Side-chain replacements in a minibinder against ribonuclease VapC

The target is the archaeal ribonuclease VapC.

Target sequence: MTETIVFDTEPLIAYLDDEPGSDTVEAWIDRVASGEVEGYVSPVTKTEVLYVGSRVGFRPGAVRASLERLEELGVTVSDPRACWDSAAALKEAYTMALGDAYALATADAVGGTLLVGADDDFDEVDADIVRFRDEPA

Starting binder sequence: HLTGEERAERARRNRRNVERLERYKREVEELLASGKLSAEGRKKAERAKARIESLLASNAGGVDLLDEQVERYEPIVRMLRDNA

This is the structural model for those sequences.
Amino acid sequence: MTETIVFDTEPLIAYLDDEPGSDTVEAWIDRVASGEVEGYVSPVTKTEVLYVGSRVGFRPGAVRASLERLEELGVTVSDPRACWDSAAALKEAYTMALGDAYALATADAVGGTLLVGADDDFDEVDADIVRFRDEPA
Amino acid sequence: HLTGEERAERARRNRRNVERLERYKREVEELLASGKLSAEGRKKAERAKARIESLLASNAGGVDLLDEQVERYEPIVRMLRDNA
Repeated sequence: MTETIVFDTEPLIAYLDDEPGSDTVEAWIDRVASGEVEGYVSPVTKTEVLYVGSRVGFRPGAVRASLERLEELGVTVSDPRACWDSAAALKEAYTMALGDAYALATADAVGGTLLVGADDDFDEVDADIVRFRDEPA
Repeated sequence: HLTGEERAERARRNRRNVERLERYKREVEELLASGKLSAEGRKKAERAKARIESLLASNAGGVDLLDEQVERYEPIVRMLRDNA
């Protein structure tokens, strides 16, 4: 049985910006690259990484290149058509951003665990998550 | 049982990656010395330098450098320079 991980925005930004905890995200990416773990990312997460990456000071081209490299290493871009309705249900059931709802719905759709940061939005969610750090950057 | 050609290819890749990391380290050191970094930029630069030094030390101990471990530092160094 192959372990499956879904990358949320905060871990990918921490990886891009070399924030505290980035070595944990690196370890997950290395396991995807070796084939030990199946890795996924939602297109909504990719969108968030682009504008958050720009906000923290990266050129948009550099952020796009980093996302492309993750895909080259084996991270699969999920199909939002598989989970748009479950994302709506999650958004209705919890007070969370639409991006968080899609991230959780993606993890559920692929039968995987969502890799998140320290975001409180996930504290009350009954879902399969793992955190790459305990404190925000 | 690596072939001679396989050992040569591995050595070339590793040597290239060492040279790239050493270049990024020098760029970060120049930024730190410039006095132009904000307090936040300086913290990021110091962390990047420490991480690069750790990778170079691991490599000196016999661990090959992977392309992805090295390539990530190009946009980081560029971001630090752009925001200096």

Nothing here is measured in the laboratory; both structures and binding effects are computational predictions.

The first variant carries Glu68Asp/Asp82Ala, which is predicted to leave the binder gripping less tightly than the starting design. The original residues, both on the binder's third helix, form salt bridges with target Arg69 and Arg59, respectively. The variant cannot be placed reliably on the target, and the two effects cannot be separated. The starting design remains the incumbent, the best so far, on which each variant is built.

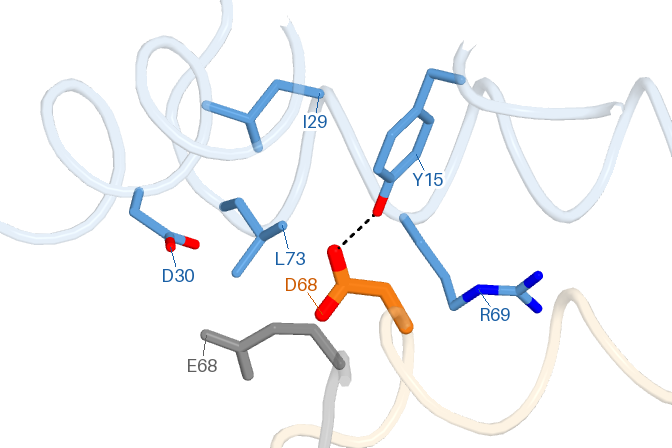
Glu68Asp, with the old side chain gray, the new one orange, and target residues including Arg69 and Leu73 blue. Throughout, dashed lines are the polar contacts of just the one model drawn; the text goes by what most predictions agree on, which may be fewer bonds.

Glu71Tyr against the incumbent is a predicted tie. A salt bridge with target Arg69 gives way to packing against the same residue. Aromatic rings can lie favorably along arginine, so one contact may compensate for the other. Glu71 stays.

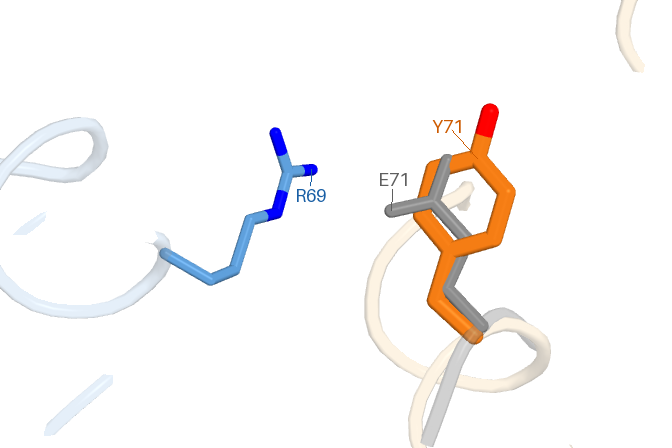
Glu71Tyr beside target Arg69.

With Ala48Asn/Pro75Thr in place, predicted binding falls. In the incumbent, Ala48 only grazes target Asp18, while Pro75 rests against target Phe58. Disturbing that nonpolar contact could be costly, but the variant has no dependable bound model, and either replacement may be responsible.

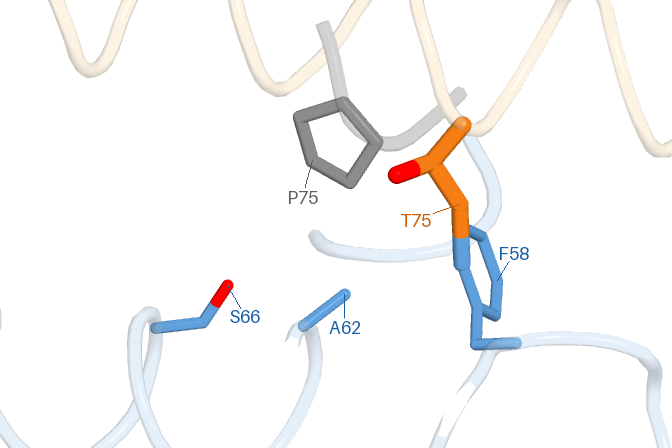
Pro75Thr with target Phe58, Ala62 and Ser66.

Asp67Trp gives a binder computed to bind about as strongly as the incumbent. Tryptophan packs against target Arg69, which the aspartate hardly reaches, but binder Glu71 loses its salt bridge to that arginine. Gain and loss appear to cancel, and the replacement is not kept.

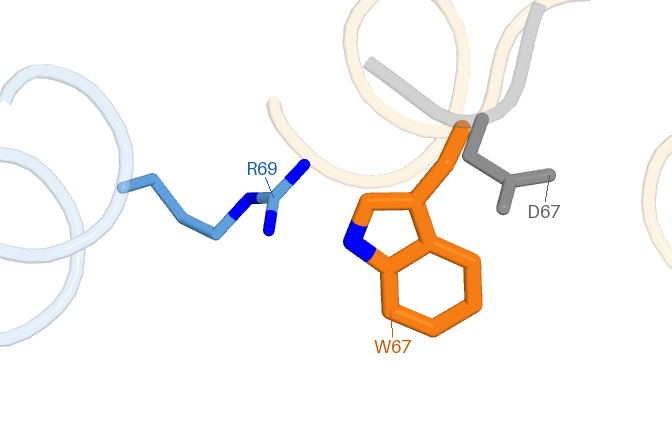
Asp67Trp beside target Arg69.

The Met79Trp variant is predicted to be the weaker binder. Methionine lies against Gly57 and Phe58 in a target loop. A bulky, rigid ring may fit there less readily than a flexible chain, although the variant's position is too uncertain to confirm this.

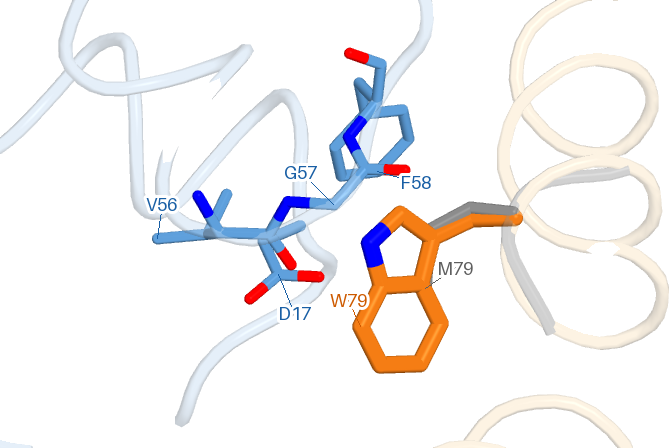
Met79Trp, overlaid on the incumbent's pose, with target Val56, Gly57 and Phe58.

After Asp82Ser, the binder is expected to hold the target more loosely than the incumbent does. Aspartate pairs with target Arg59, and a short, neutral serine cannot supply that charge. No reliable complex emerges, but this single replacement suggests that the salt bridge matters.

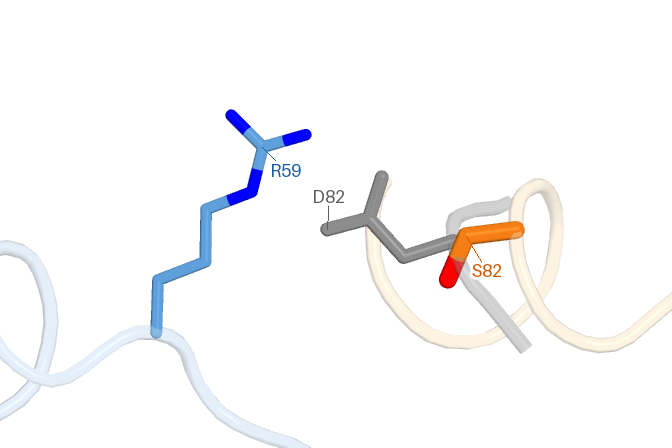
Asp82Ser beside target Arg59.

Ile76Asn is predicted to leave the binder less tightly bound. Isoleucine packs against target Phe58, and the small polar amide plausibly gives up that contact without an adequate substitute. The model is too uncertain to show what asparagine does instead.

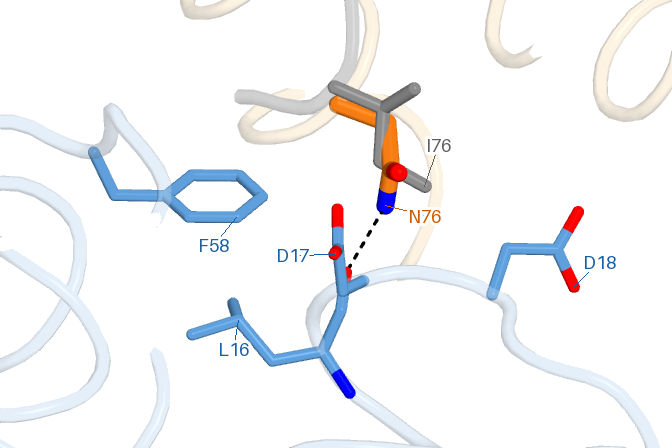
Ile76Asn with target Leu16, Asp17, Asp18 and Phe58.

Between Lys44Tyr/Asp82Leu and the incumbent, the predicted advantage goes to the incumbent. Both replacements remove a charged partner: Lys44, on the binder's second helix, pairs with target Asp17, and Asp82 with target Arg59. The variant has no trustworthy placement. Since losing Asp82 alone already hurts, the cost of losing Lys44 is unclear.

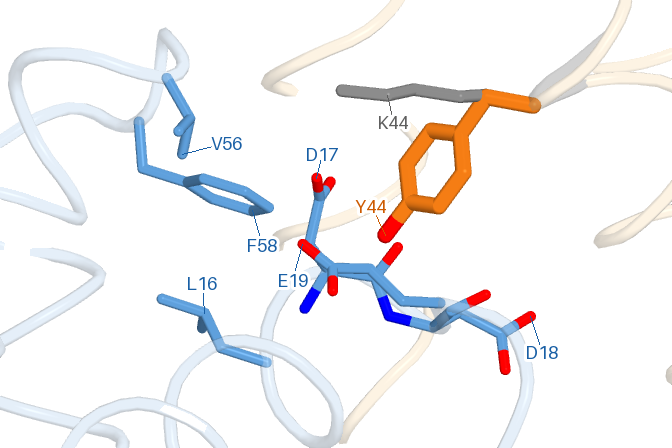
Lys44Tyr, overlaid on the incumbent's pose, with target residues including Asp17, Asp18 and Glu19.

With Ile76His in place, computed binding stays roughly level. Packing shifts from target Phe58 to Asp17, while binder Glu68 and Arg72 lose their salt bridges to target Arg69 and Glu26, respectively. Position 76 thus seems to tolerate a polar residue that finds a contact of its own. The starting design is still the incumbent.

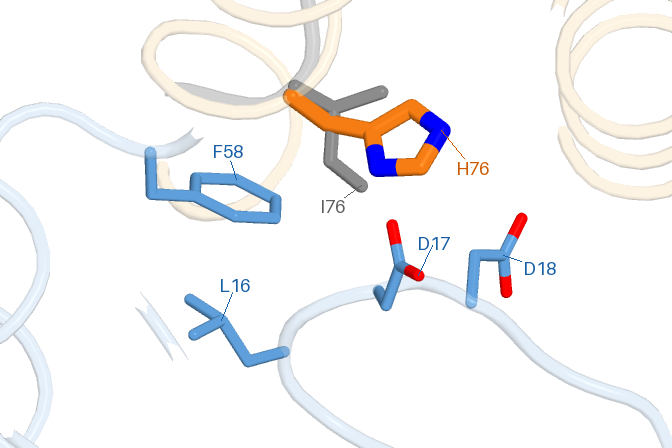
Ile76His with target Asp17, Asp18 and Phe58.

Arg78Asp gives a binder predicted to bind more strongly than the incumbent. The old arginine presses against target Arg59, bringing like charges together. Aspartate keeps the packing and forms a salt bridge, so the gain probably comes from turning repulsion into attraction. Binder Arg51 also gains packing against target Asp18. This variant becomes the incumbent.

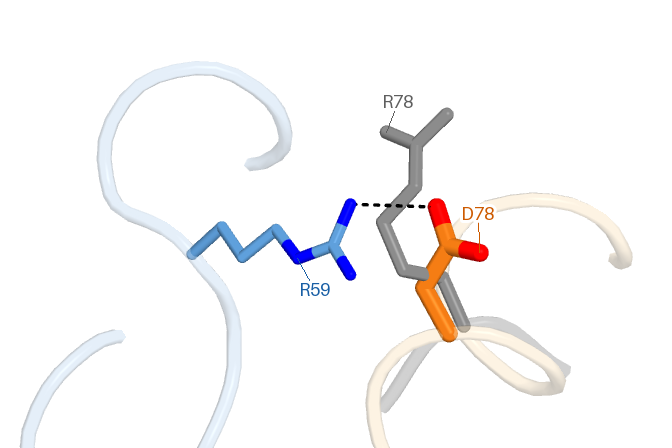
Arg78Asp beside target Arg59.

The Lys44Glu/Asp78Leu variant is, by prediction, much the weaker binder. Leucine cannot maintain the salt bridge with target Arg59, and glutamate puts a negative charge where lysine pairs with target Asp17. Both changes look unfavorable, but their shares are unknown, and no credible bound arrangement is found.

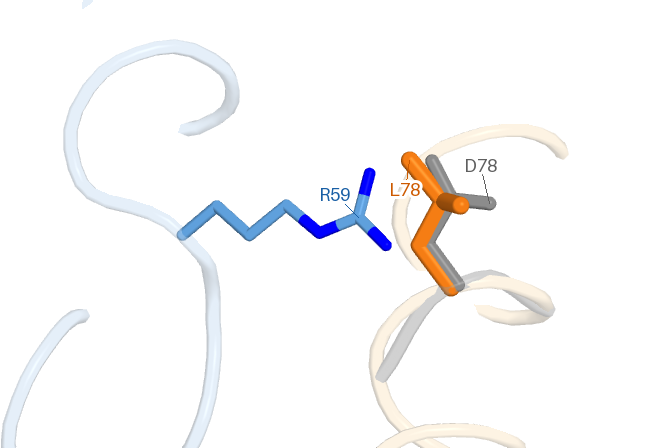
Asp78Leu, overlaid on the incumbent's pose, beside target Arg59.

After Asp78Glu, the modelled binder holds on about as tightly as the incumbent does. Glutamate preserves both the packing and the salt bridge with target Arg59, suggesting that charge matters more here than length. Asp78 is retained.

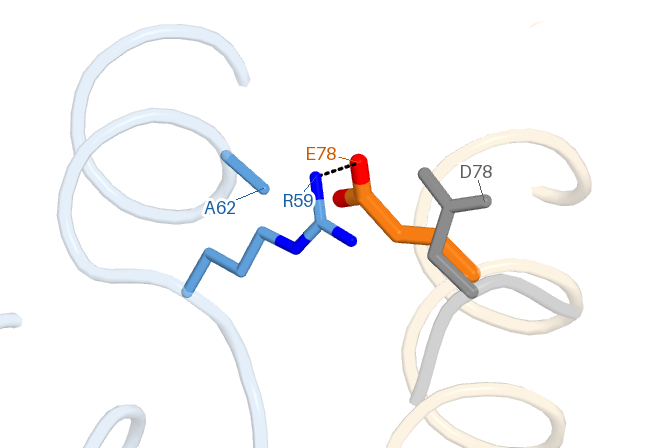
Asp78Glu with target Arg59 and Ala62.

Asp82Ser, now in the presence of Asp78, is predicted to leave the binder less tightly attached. Serine makes no lasting target contact, so the salt bridge from position 82 to target Arg59 disappears, and binder Asp78 stops packing against that arginine too. The two acids apparently work together, and Asp82 stays.

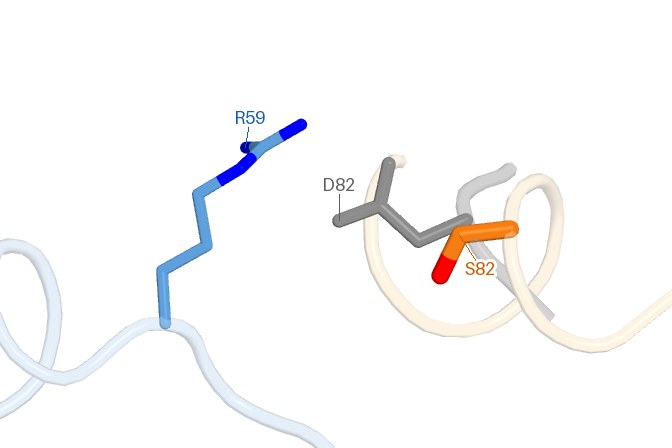
Asp82Ser shown with target Arg59.

Between Gly41Phe and the incumbent, the computed advantage goes to the variant. Glycine, on the binder's second helix, has no persistent target contact, and phenylalanine only brushes target Val56. Meanwhile, binder Glu68 loses its packing against target Leu73. These contacts do not explain the gain. Replacing a flexible glycine might steady the helix, but that is conjecture. Phe41 is carried forward.

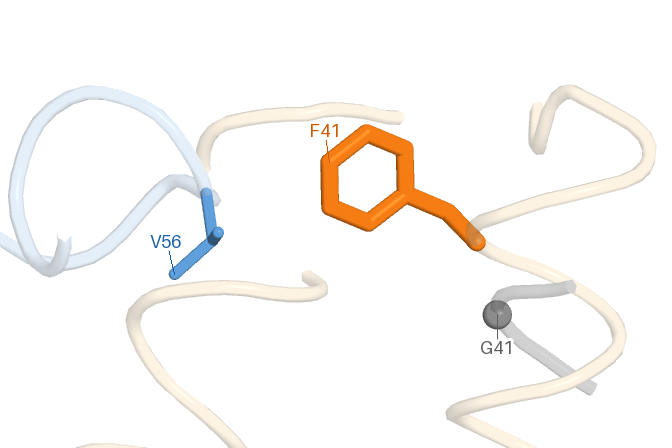
Gly41Phe near target Val56.

With Glu68Tyr/Ile76Arg in place, predicted binding rises. Glu68 has no stable contact in the incumbent, whereas tyrosine hydrogen-bonds to target Asp30 and packs against Asp30, Ala33 and Leu73. Arginine keeps isoleucine's contact with target Phe58, adds packing and salt bridges with target Asp17 and Asp18, and hydrogen-bonds to the Asp17 backbone. Its long stem and charged tip seem suited to an aromatic ring beside an acidic loop.

Other contacts shift too. Binder Gln69 gains a hydrogen bond to target Asp30, and binder Arg47 packs against target Asp18. Binder Arg51 trades salt bridges with target Asp18 and Asp23 for packing against Asp23, and binder Pro75 leaves target Phe58. This comparison credits neither replacement alone, and both enter the incumbent.

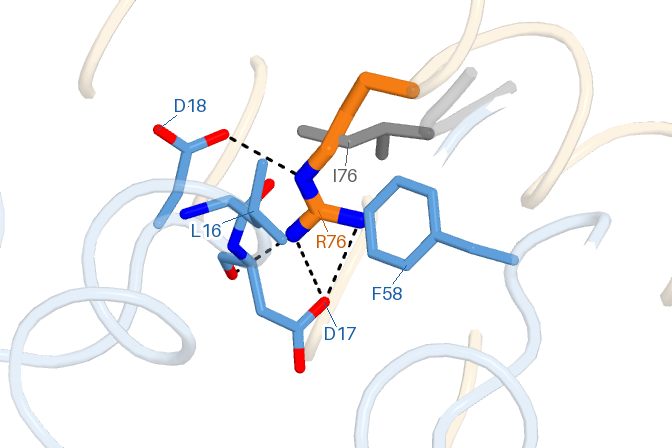
Ile76Arg with target Leu16, Asp17, Asp18 and Phe58.

Tyr68Gln/Arg72Tyr gives a binder computed to bind far more weakly than the incumbent. Glutamine merely skims target Arg69 and Leu73, giving up the ring's packing and hydrogen bond. At position 72, tyrosine keeps arginine's packing and backbone hydrogen bond with target Tyr15 but loses the salt bridge to target Asp18. Binder Arg76 also loses its bridge to Asp18, although binder Arg51 regains one, and binder Arg81 comes near the like-charged target Arg59. Either replacement, or both, could drive the drop.

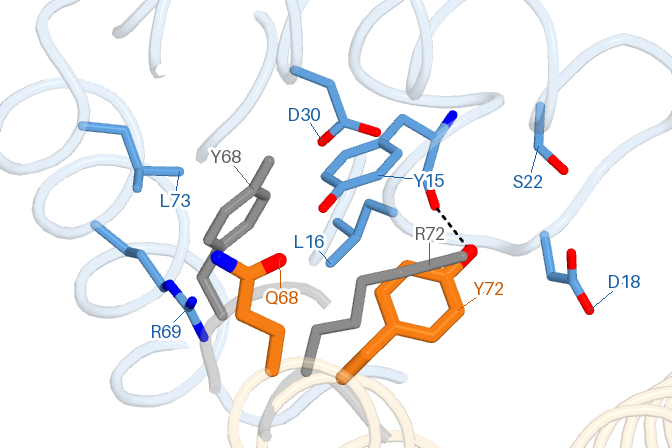
Tyr68Gln/Arg72Tyr with target residues including Tyr15, Asp18, Asp30 and Leu73.

The Glu71Asp/Arg76Met variant is expected to be the weaker binder. Aspartate retains the salt bridge with target Arg69. Methionine, however, keeps only the packing against target Asp17, losing arginine's salt bridges, backbone hydrogen bond and contact with target Phe58. Binder Gln69 also loses its bond to target Asp30. Position 76 is the likelier cause, though the pair cannot establish that.

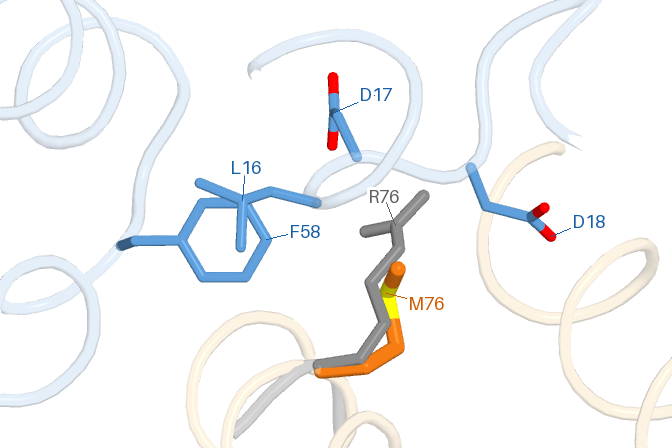
Arg76Met with target Asp17, Asp18 and Phe58.

After Arg76Phe, the binder is predicted to hold on more loosely than the incumbent does. Phenylalanine still packs against target Asp17, Asp18 and Phe58, but offers neither the salt bridges nor the backbone hydrogen bond. This single replacement suggests that arginine's polar contacts add something that packing alone does not. Arg76 stays.

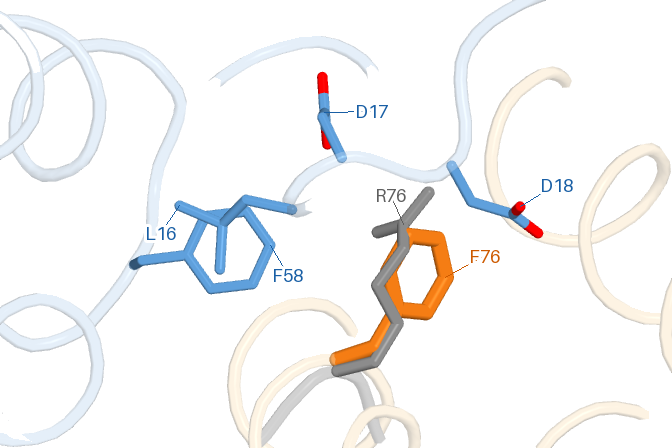
Arg76Phe with target Leu16, Asp17, Asp18 and Phe58.

The best design overall carries Gly41Phe/Glu68Tyr/Ile76Arg/Arg78Asp. It is predicted to bind far better than the starting design, and its interface is modelled with confidence.

Final binder sequence: HLTGEERAERARRNRRNVERLERYKREVEELLASGKLSAEFRKKAERAKARIESLLASNAGGVDLLDYQVERYEPRVDMLRDNA

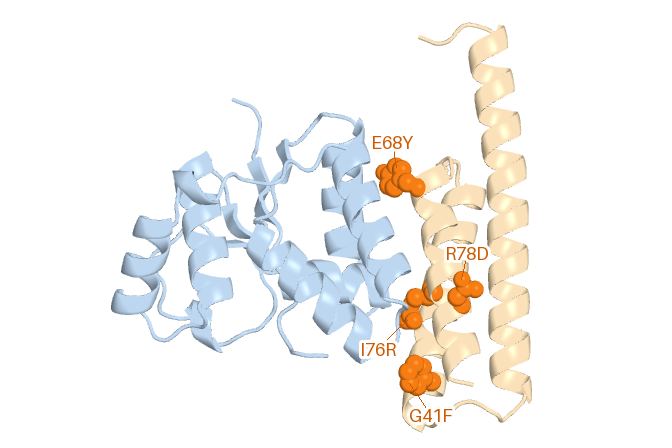
The final complex, with the target pale blue, the binder pale orange, and side chains that differ from the start as orange spheres.

The predictions favor a binder that matches the target's charges patch by patch. The target's acidic Asp17, Asp18 and Glu26 are met by binder Lys44, Arg51, Arg72 and Arg76, with Arg47 packing alongside. Target Arg59 calls for acids at both binder positions 78 and 82, with aspartate or glutamate serving at 78. Binder Met79 and Arg76 cover target Phe58, and binder Tyr68 combines packing with a hydrogen bond to target Asp30, though its contribution is never isolated. Phenylalanine is favored over glycine at binder position 41 for unclear reasons, while position 71 accepts glutamate or tyrosine beside target Arg69.

The predictions argue against a positive charge facing target Arg59, a neutral residue at binder position 82, tryptophan at 79, and trading Arg76 for a side chain that only packs. Changes to binder Lys44 and Arg72 also call for caution, although that evidence comes only from paired replacements.